# Reading the interface of a minibinder against ribosomal protein bS6

The binder covers a face of the small ribosomal subunit protein bS6, from unclassified Candidatus Dependentiae, where strands and neighbouring loops present aromatic and aliphatic side chains among charged ones. The binder is a helical protein of 80 residues.

Target sequence: MLRYEVLILANPNIGSDDELKLQEYFKSLVSGAKGEFISFDKWGKYYLSFPVKKQEYGVYFLIRFTLPHDVVVGTLKDIESFFKIKFNDVVMRYVTRRLKEGVSLEYQKPDPIGTVRTPSFDDSRAADSDDDLEMEN

Starting binder: GEEKRRELRKILREIIDLAIKNPKFSEDVKEDLREVMDFNDDADFIFIYILHIFTSSNISFEQEPDFQKLFKEYVIIRSQ

Computed backbone of the complex, before any changes:
Amino acid sequence: MLRYEVLILANPNIGSDDELKLQEYFKSLVSGAKGEFISFDKWGKYYLSFPVKKQEYGVYFLIRFTLPHDVVVGTLKDIESFFKIKFNDVVMRYVTRRLKEGVSLEYQKPDPIGTVRTPSFDDSRAADSDDDLEMEN
Amino acid sequence: GEEKRRELRKILREIIDLAIKNPKFSEDVKEDLREVMDFNDDADFIFIYILHIFTSSNISFEQEPDFQKLFKEYVIIRSQ
Repeated sequence: MLRYEVLILANPNIGSDDELKLQEYFKSLVSGAKGEFISFDKWGKYYLSFPVKKQEYGVYFLIRFTLPHDVVVGTLKDIESFFKIKFNDVVMRYVTRRLKEGVSLEYQKPDPIGTVRTPSFDDSRAADSDDDLEMEN
Repeated sequence: GEEKRRELRKILREIIDLAIKNPKFSEDVKEDLREVMDFNDDADFIFIYILHIFTSSNISFEQEPDFQKLFKEYVIIRSQ
């Protein structure tokens, strides 16, 4: 079993229906490939330094799963096709990465970059409360 | 513009070069970092994925002043 993650930058107008479809797609894909679904994590909405597909904001999702070695290439091609054909209006950028042996599955969501247009003065409390705590310095 | 994008990508390369020399990173993580600039052309996407790699490797920017400097520089320049 090989470990993989997919980081998605999604359209900021993604609704709960599209988010559910995205999660269910990965669960079904991985189960059908006899892999193991690990997690589907929403990091939240981030301001973008440069517009992507004319959007100034995006929503990051991290998906982690395992796949049998012999289905990896076909499964990754299926993911690419899904993003390009069925979810092209939702998925703006993505990357797929193998998590090599020795890479931890434990992580913390990164602090949002660009929640402040200029550097803020130090305040040890979170500046904004979405699903995650944000650090402002 | 193009100058801002070039500056941001230069900072990303400096972060990666510093991490590759740092013994706290395993060779598997260093290999991942060597490839990250090839993912796509969006600097913020690369930057947040570098942060993800650091946090999943138990590397804290708060405990590494050279990384703190580069991280702060990235945030300052992107805000311009």

All structures and outcomes here are computed by prediction, and none has been checked by experiment. Each variant is built on the best design so far and compared with it.

## 1. Positions 5 and 55

What follows from swapping R to S at position 5 and T to S at position 55? The binder's R5, in helix 1, rests on target F50, and its T55, in helix 3, hydrogen-bonds to the backbone of target Q108.

Result: Predicted binding is essentially unchanged, and the starting design stays. Both serines keep those contacts, suggesting that neither the long arginine nor the threonine methyl is needed.

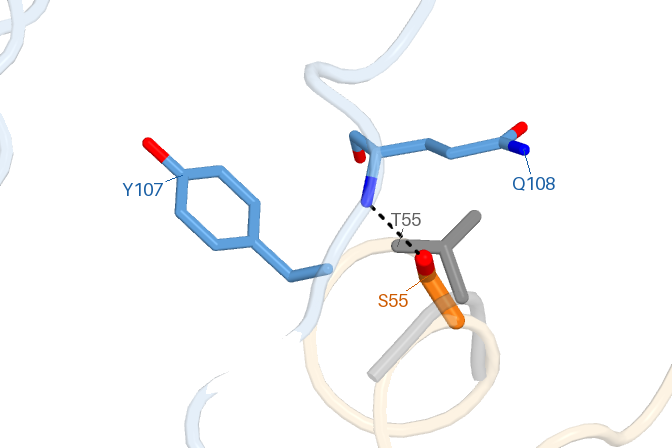
T to S at position 55 beside target Y107 and Q108, with the old side chain gray, the new one orange and target residues blue. Dashes in these pictures mark polar contacts in a single prediction; the text goes by what most predictions agree on, which may be fewer bonds.

## 2. Positions 42 and 48

How does the binder fare with D to N at position 42 and I to L at position 48? Its loop residue D42 only grazes target F50, V52 and R93, while I48, in helix 3, lies against target W43, Y46, Y60 and P110.

Result: The variant ranks lower and is dropped. Binder N42 hydrogen-bonds to the backbone of target F50 and touches V52. The leucine gains target I113 but loses W43, so it may fit this aromatic patch less well, though either swap could be responsible.

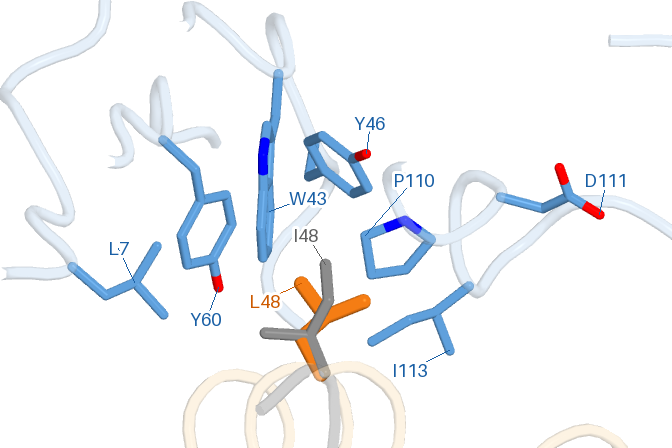
I to L at position 48 among target W43, Y46, Y60, P110 and I113.

## 3. Positions 44 and 49

What happens in helix 3 with D to S at position 44 and Y to E at position 49? Binder D44 hydrogen-bonds to target S49 and touches I113. Binder Y49 hydrogen-bonds to target E5 and lies on L7 and R97.

Result: Computed binding holds about level, so the starting design remains. The pose shifts, and the serine keeps a bond to the backbone of target S49. The glutamate forms a salt bridge with target R97 but sits near the like-charged E5, so gains and losses may cancel.

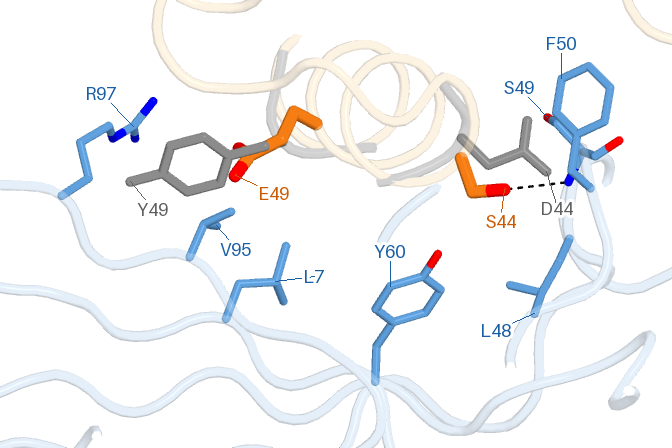
D to S at position 44 and Y to E at position 49, with target L7, L48, S49 and R97.

## 4. Positions 41 and 52

Consider D to A at position 41 and H to N at position 52: what is the effect? The binder's loop residue D41 forms a salt bridge with target R93. Its H52, in helix 3, hydrogen-bonds to target E5 and R64 and rests on W43 and Y107.

Result: Predicted binding is reduced, and the swaps are discarded. The pose moves, alanine cannot make the salt bridge, and asparagine trades the histidine's contacts for a bond to the backbone of target Q108. Either loss could explain the decline.

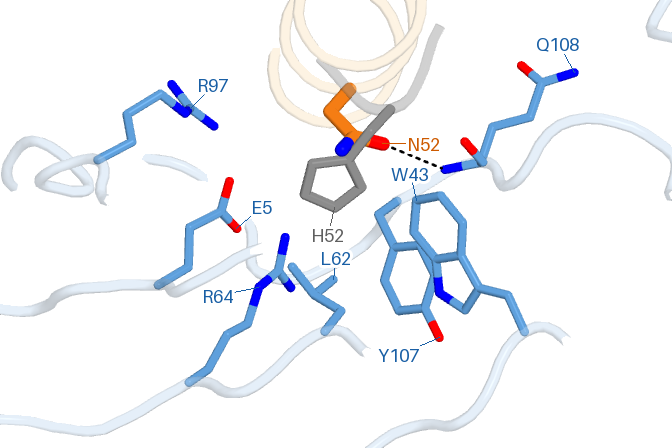
H to N at position 52 near target E5, W43, R64, Y107 and Q108.

## 5. Positions 53 and 55

Where do I to L at position 53 and T to Q at position 55 lead? In helix 3, binder I53 has no consistent target partner, and T55 bonds to the backbone of target Q108.

Result: The variant outperforms the start in silico and becomes the best design so far. Leucine reaches target R97, and glutamine lies against Q108. This added packing may outweigh several lost contacts, including the bond from binder Y49 to target E5.

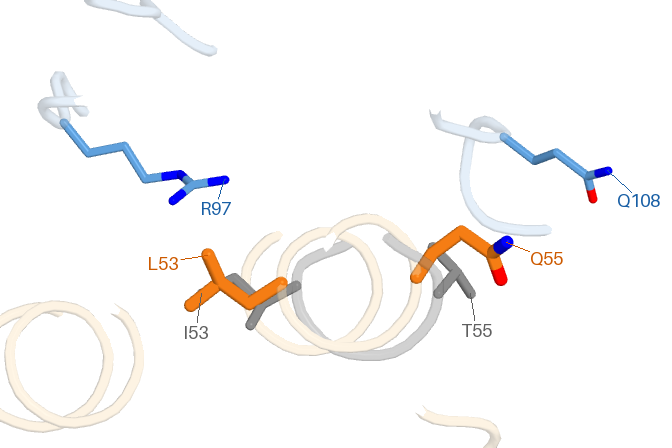
I to L at position 53 and T to Q at position 55, with target R97 and Q108.

## 6. Positions 28 and 78

What comes of D to W at position 28 and R to N at position 78? Binder D28, in helix 2, touches target K100. Binder R78, in helix 4, bonds to the backbone of target Y47 and lies on S49 and I113.

Result: Computed binding goes down sharply, and neither swap is kept. Tryptophan touches target R98 and K100, while asparagine bonds to S49 and still meets I113. Removing an acid beside a lysine may hurt, but the contacts do not explain so large a drop.

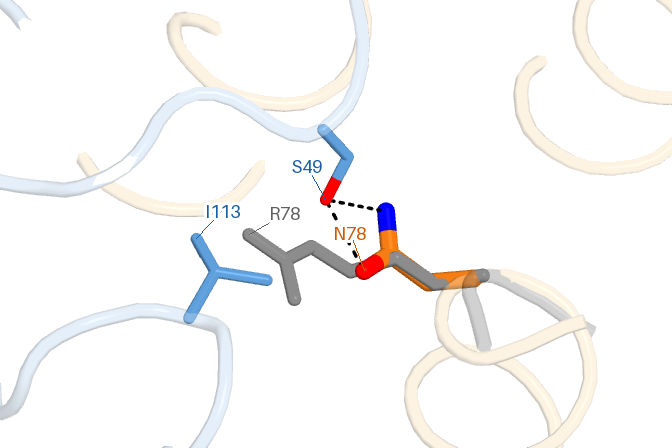
R to N at position 78 by target S49 and I113, with the old binder laid onto the new pose.

## 7. Positions 41 and 52

How do D to Y at position 41 and H to D at position 52 play out? Binder D41 pairs with target R93, and binder H52 bonds to target E5 while resting on W43 and Y107.

Result: The predicted effect is strongly negative, and the variant is set aside. The binder cannot be placed reliably, so its new contacts are unknown. Losing the salt bridge and putting an acid near target E5 are both plausible causes.

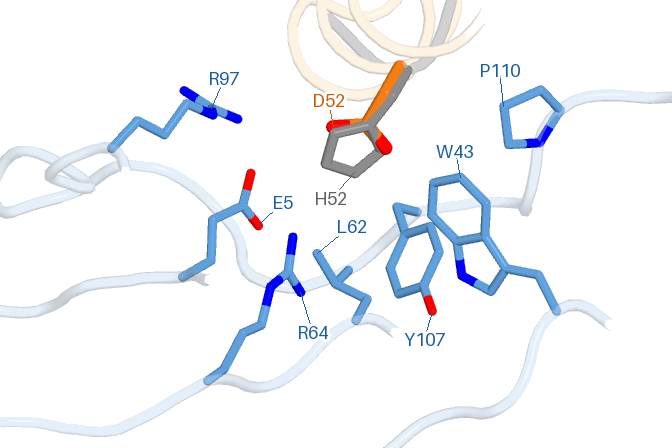
H to D at position 52 near target E5, W43 and Y107, with the variant laid onto the earlier design's pose.

## 8. Positions 32 and 78

What do D to W at position 32 and R to Q at position 78 do? Binder D32, in helix 2, forms a salt bridge with target R97, and binder R78 contacts target Y47, S49 and I113.

Result: This variant ranks far lower and is dropped. In a shifted pose, tryptophan lies on target V95, and glutamine only brushes Y47, S49 and G114. Replacing the acidic partner of R97 with a bulky ring may be the cost, though that swap is not tested alone.

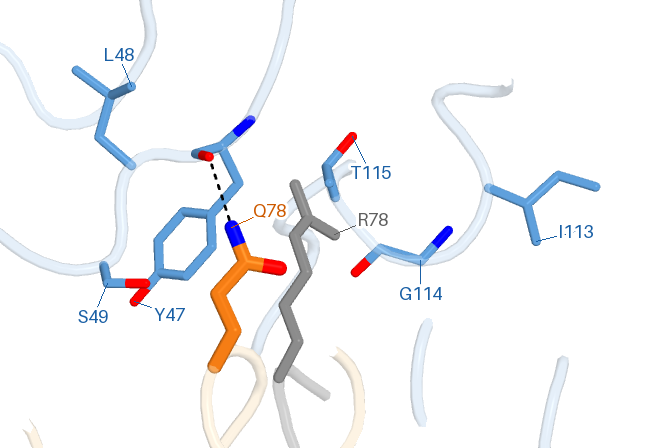
R to Q at position 78 near target Y47, S49, I113 and G114.

## 9. Positions 51 and 79

What is the effect of L to I at position 51 and S to Q at position 79? Binder L51, in helix 3, sits on target P110, while S79, in helix 4, makes no lasting contact.

Result: Predicted binding is improved, making this the best design so far. Isoleucine stays on target P110, and glutamine just reaches G114. These small differences in contact do not account for the gain.

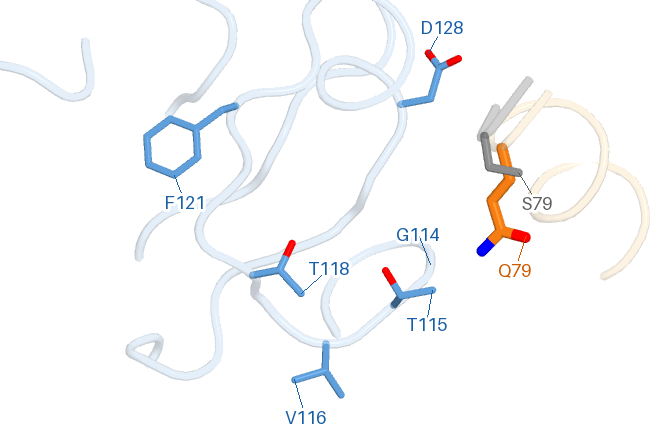
S to Q at position 79 near target G114, T115 and V116.

## 10. Positions 8 and 41

How does the design respond to L to Y at position 8 and D to E at position 41? Binder L8, in helix 1, rests on target F50, and binder D41 pairs with target R93.

Result: It underperforms badly in silico, so both swaps are discarded. Tyrosine touches target S49 and F50, but glutamate loses the salt bridge despite keeping the charge. Side-chain length may matter at position 41, or the larger ring may fit poorly at position 8.

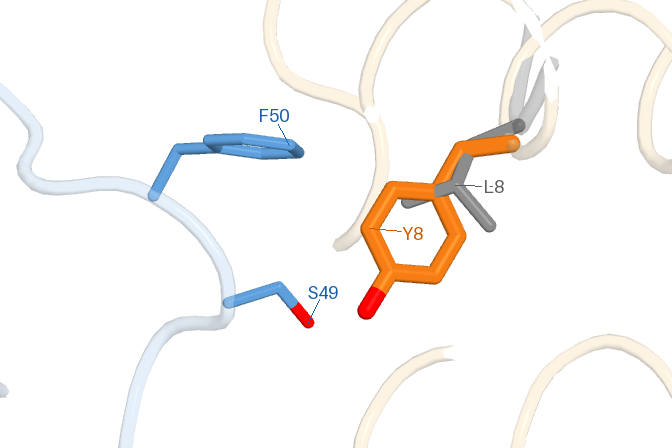
L to Y at position 8 against target S49 and F50.

## 11. Positions 45 and 47

What follows in helix 3 from F to E at position 45 and F to K at position 47? Binder F45 nestles among target L7, L9, Y60, R93, Y94 and V95, and binder F47 touches target I113.

Result: Computed binding falls steeply, and the variant is not kept. No dependable pose emerges. Charged side chains are costly to bury, so they probably cannot replace these rings, especially in the largely nonpolar pocket around position 45.

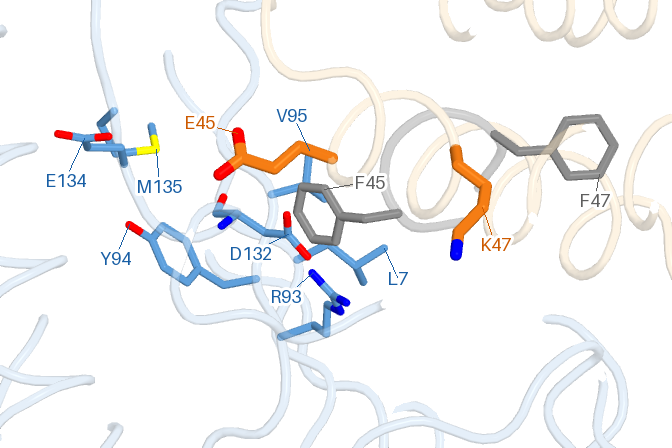
F to E at position 45 and F to K at position 47, with target L7, R93, Y94 and V95.

## 12. Positions 28 and 53

What happens with D to Y at position 28 and L to F at position 53? Binder D28 touches target K100, and binder L53 lies on target R97.

Result: The predicted effect is negative, and the best design so far stands. Tyrosine touches target K100 and V103, and phenylalanine stays on R97, but binder D32 loses its packing there. The rings may disturb neighbouring contacts, and the charge beside K100 is gone.

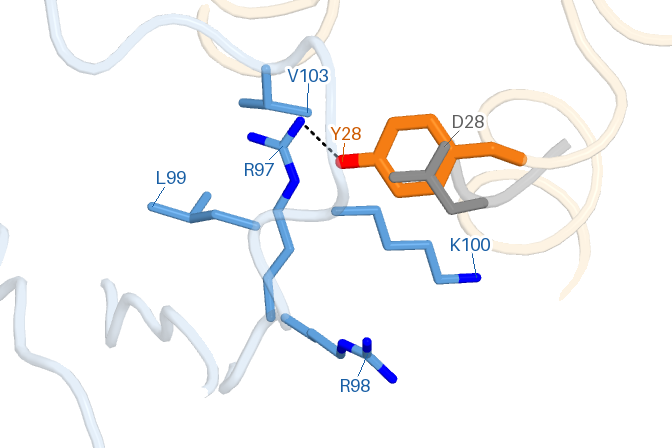
D to Y at position 28 near target R97, K100 and V103.

## 13. Positions 5 and 40

Where do R to K at position 5 and N to H at position 40 leave the design? Binder R5 rests on target F50, and the loop residue N40 skims target Y94 and V95.

Result: The variant ranks lower and is dropped. Lysine keeps the contact with target F50 and histidine settles on V95, so the contacts offer no clear explanation.

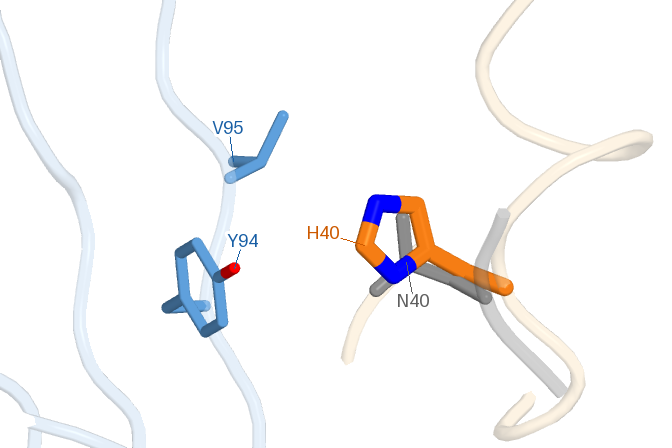
N to H at position 40 beside target Y94 and V95.

## 14. Positions 75 and 78

What comes of V to K at position 75 and R to A at position 78, both in helix 4? Binder V75 grazes target I113 and G114. Binder R78 hydrogen-bonds to target S49 and the backbones of Y47 and I113.

Result: Computed binding goes up, and this becomes the best design so far. Lysine finds no stable partner, and alanine only brushes target S49 and I113. The arginine's bonds therefore appear dispensable here. Alanine may favor the helix or relieve crowding, but the contacts do not explain the gain.

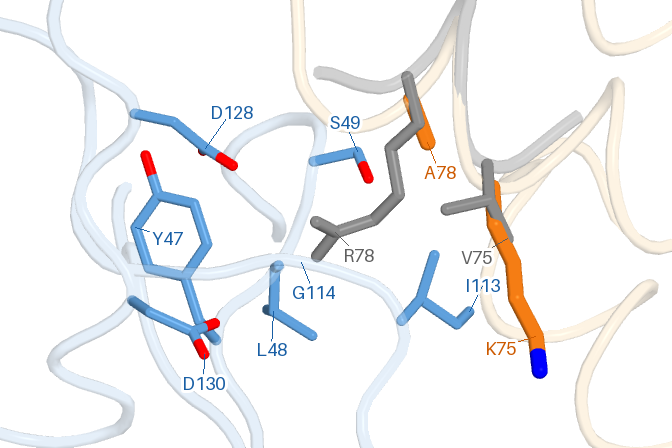
V to K at position 75 and R to A at position 78, near target Y47, S49, I113 and G114.

## 15. Positions 41 and 52

How does the binder fare with D to K at position 41 and H to Y at position 52? Its D41 pairs with target R93, and its H52 bonds to target E5 and touches W43 and Y107.

Result: Predicted binding is greatly reduced, and the swaps are discarded. Tyrosine bonds to target E5 and R64 and touches W43, L62 and Y107, while lysine has no regular partner. A positive charge near target R93 may outweigh those contacts, although the bigger ring could also be at fault.

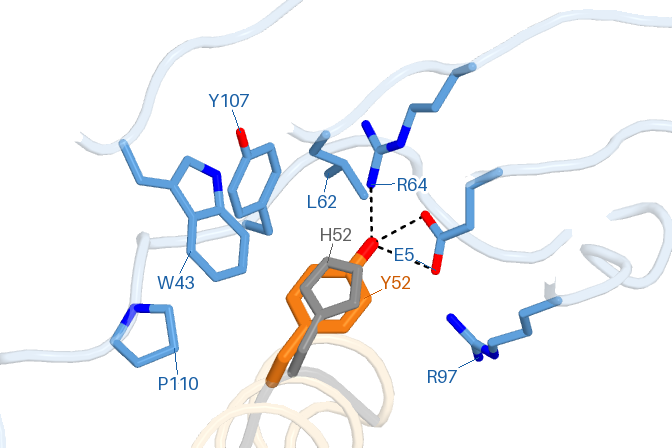
H to Y at position 52 among target E5, W43, L62, R64 and Y107.

## 16. Positions 40 and 52

What do N to W at position 40 and H to E at position 52 bring? Binder N40 lightly touches target R93, Y94 and V95, and binder H52 contacts target E5, W43 and Y107.

Result: The variant ranks far lower and is not carried forward. Tryptophan lies on target R93 and Y94. Glutamate forms salt bridges with target R64 and R97, but sits close to E5 and loses the aromatic packing, which may cost more than the bridges supply.

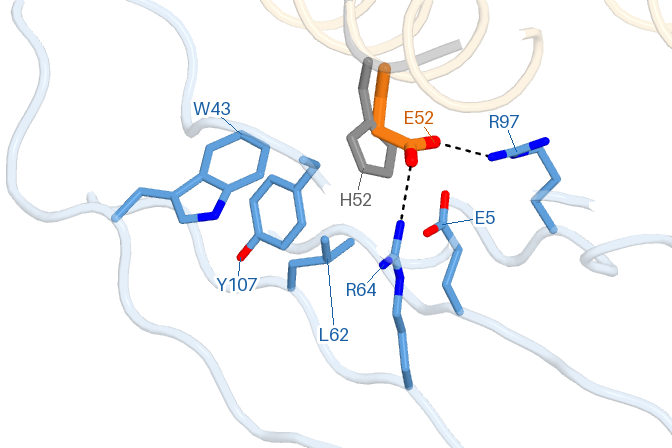
H to E at position 52 near target E5, W43, R64, R97 and Y107.

## What this target wants from a binder

The best design overall is variant 14, which combines the swaps of variants 5, 9 and 14. It ranks far higher than the start, and its interface is predicted with confidence.

Final binder: GEEKRRELRKILREIIDLAIKNPKFSEDVKEDLREVMDFNDDADFIFIYIIHLFQSSNISFEQEPDFQKLFKEYKIIAQQ

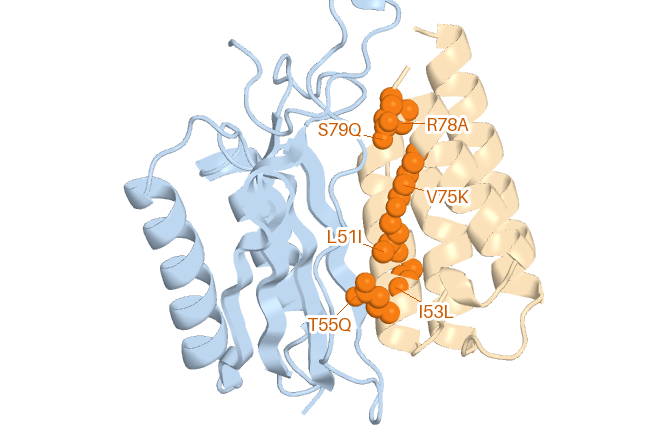
The whole final complex, with the target pale blue, the binder pale orange and side chains that differ from the start as orange spheres.

Swaps always come in pairs, so preferences at single positions are inferences. The predictions favor a nonpolar core on binder helix 3: phenylalanine at 45 in the pocket by target L7, L9 and Y60, phenylalanine at 47 on I113, and isoleucines at 48 and 51 by W43 and P110 respectively. Binder helix 1 covers target F50, with leucine at 8.

Around this core, the predictions favor aspartate at 41 for target R93 and histidine at 52 for E5, W43 and Y107, since every variant replacing either ranks lower. They also favor aspartates at 28 and 32, facing target K100 and R97. Leucine at 53, glutamines at 55 and 79, lysine at 75 and alanine at 78 all belong to favored pairs, while positions 5, 44 and 49 show some tolerance.

The predictions argue against charges at 45 and 47, acids at 52, and rings at 28, 32 and 40. Extra contacts alone are a poor guide, as several variants gain them and still rank lower.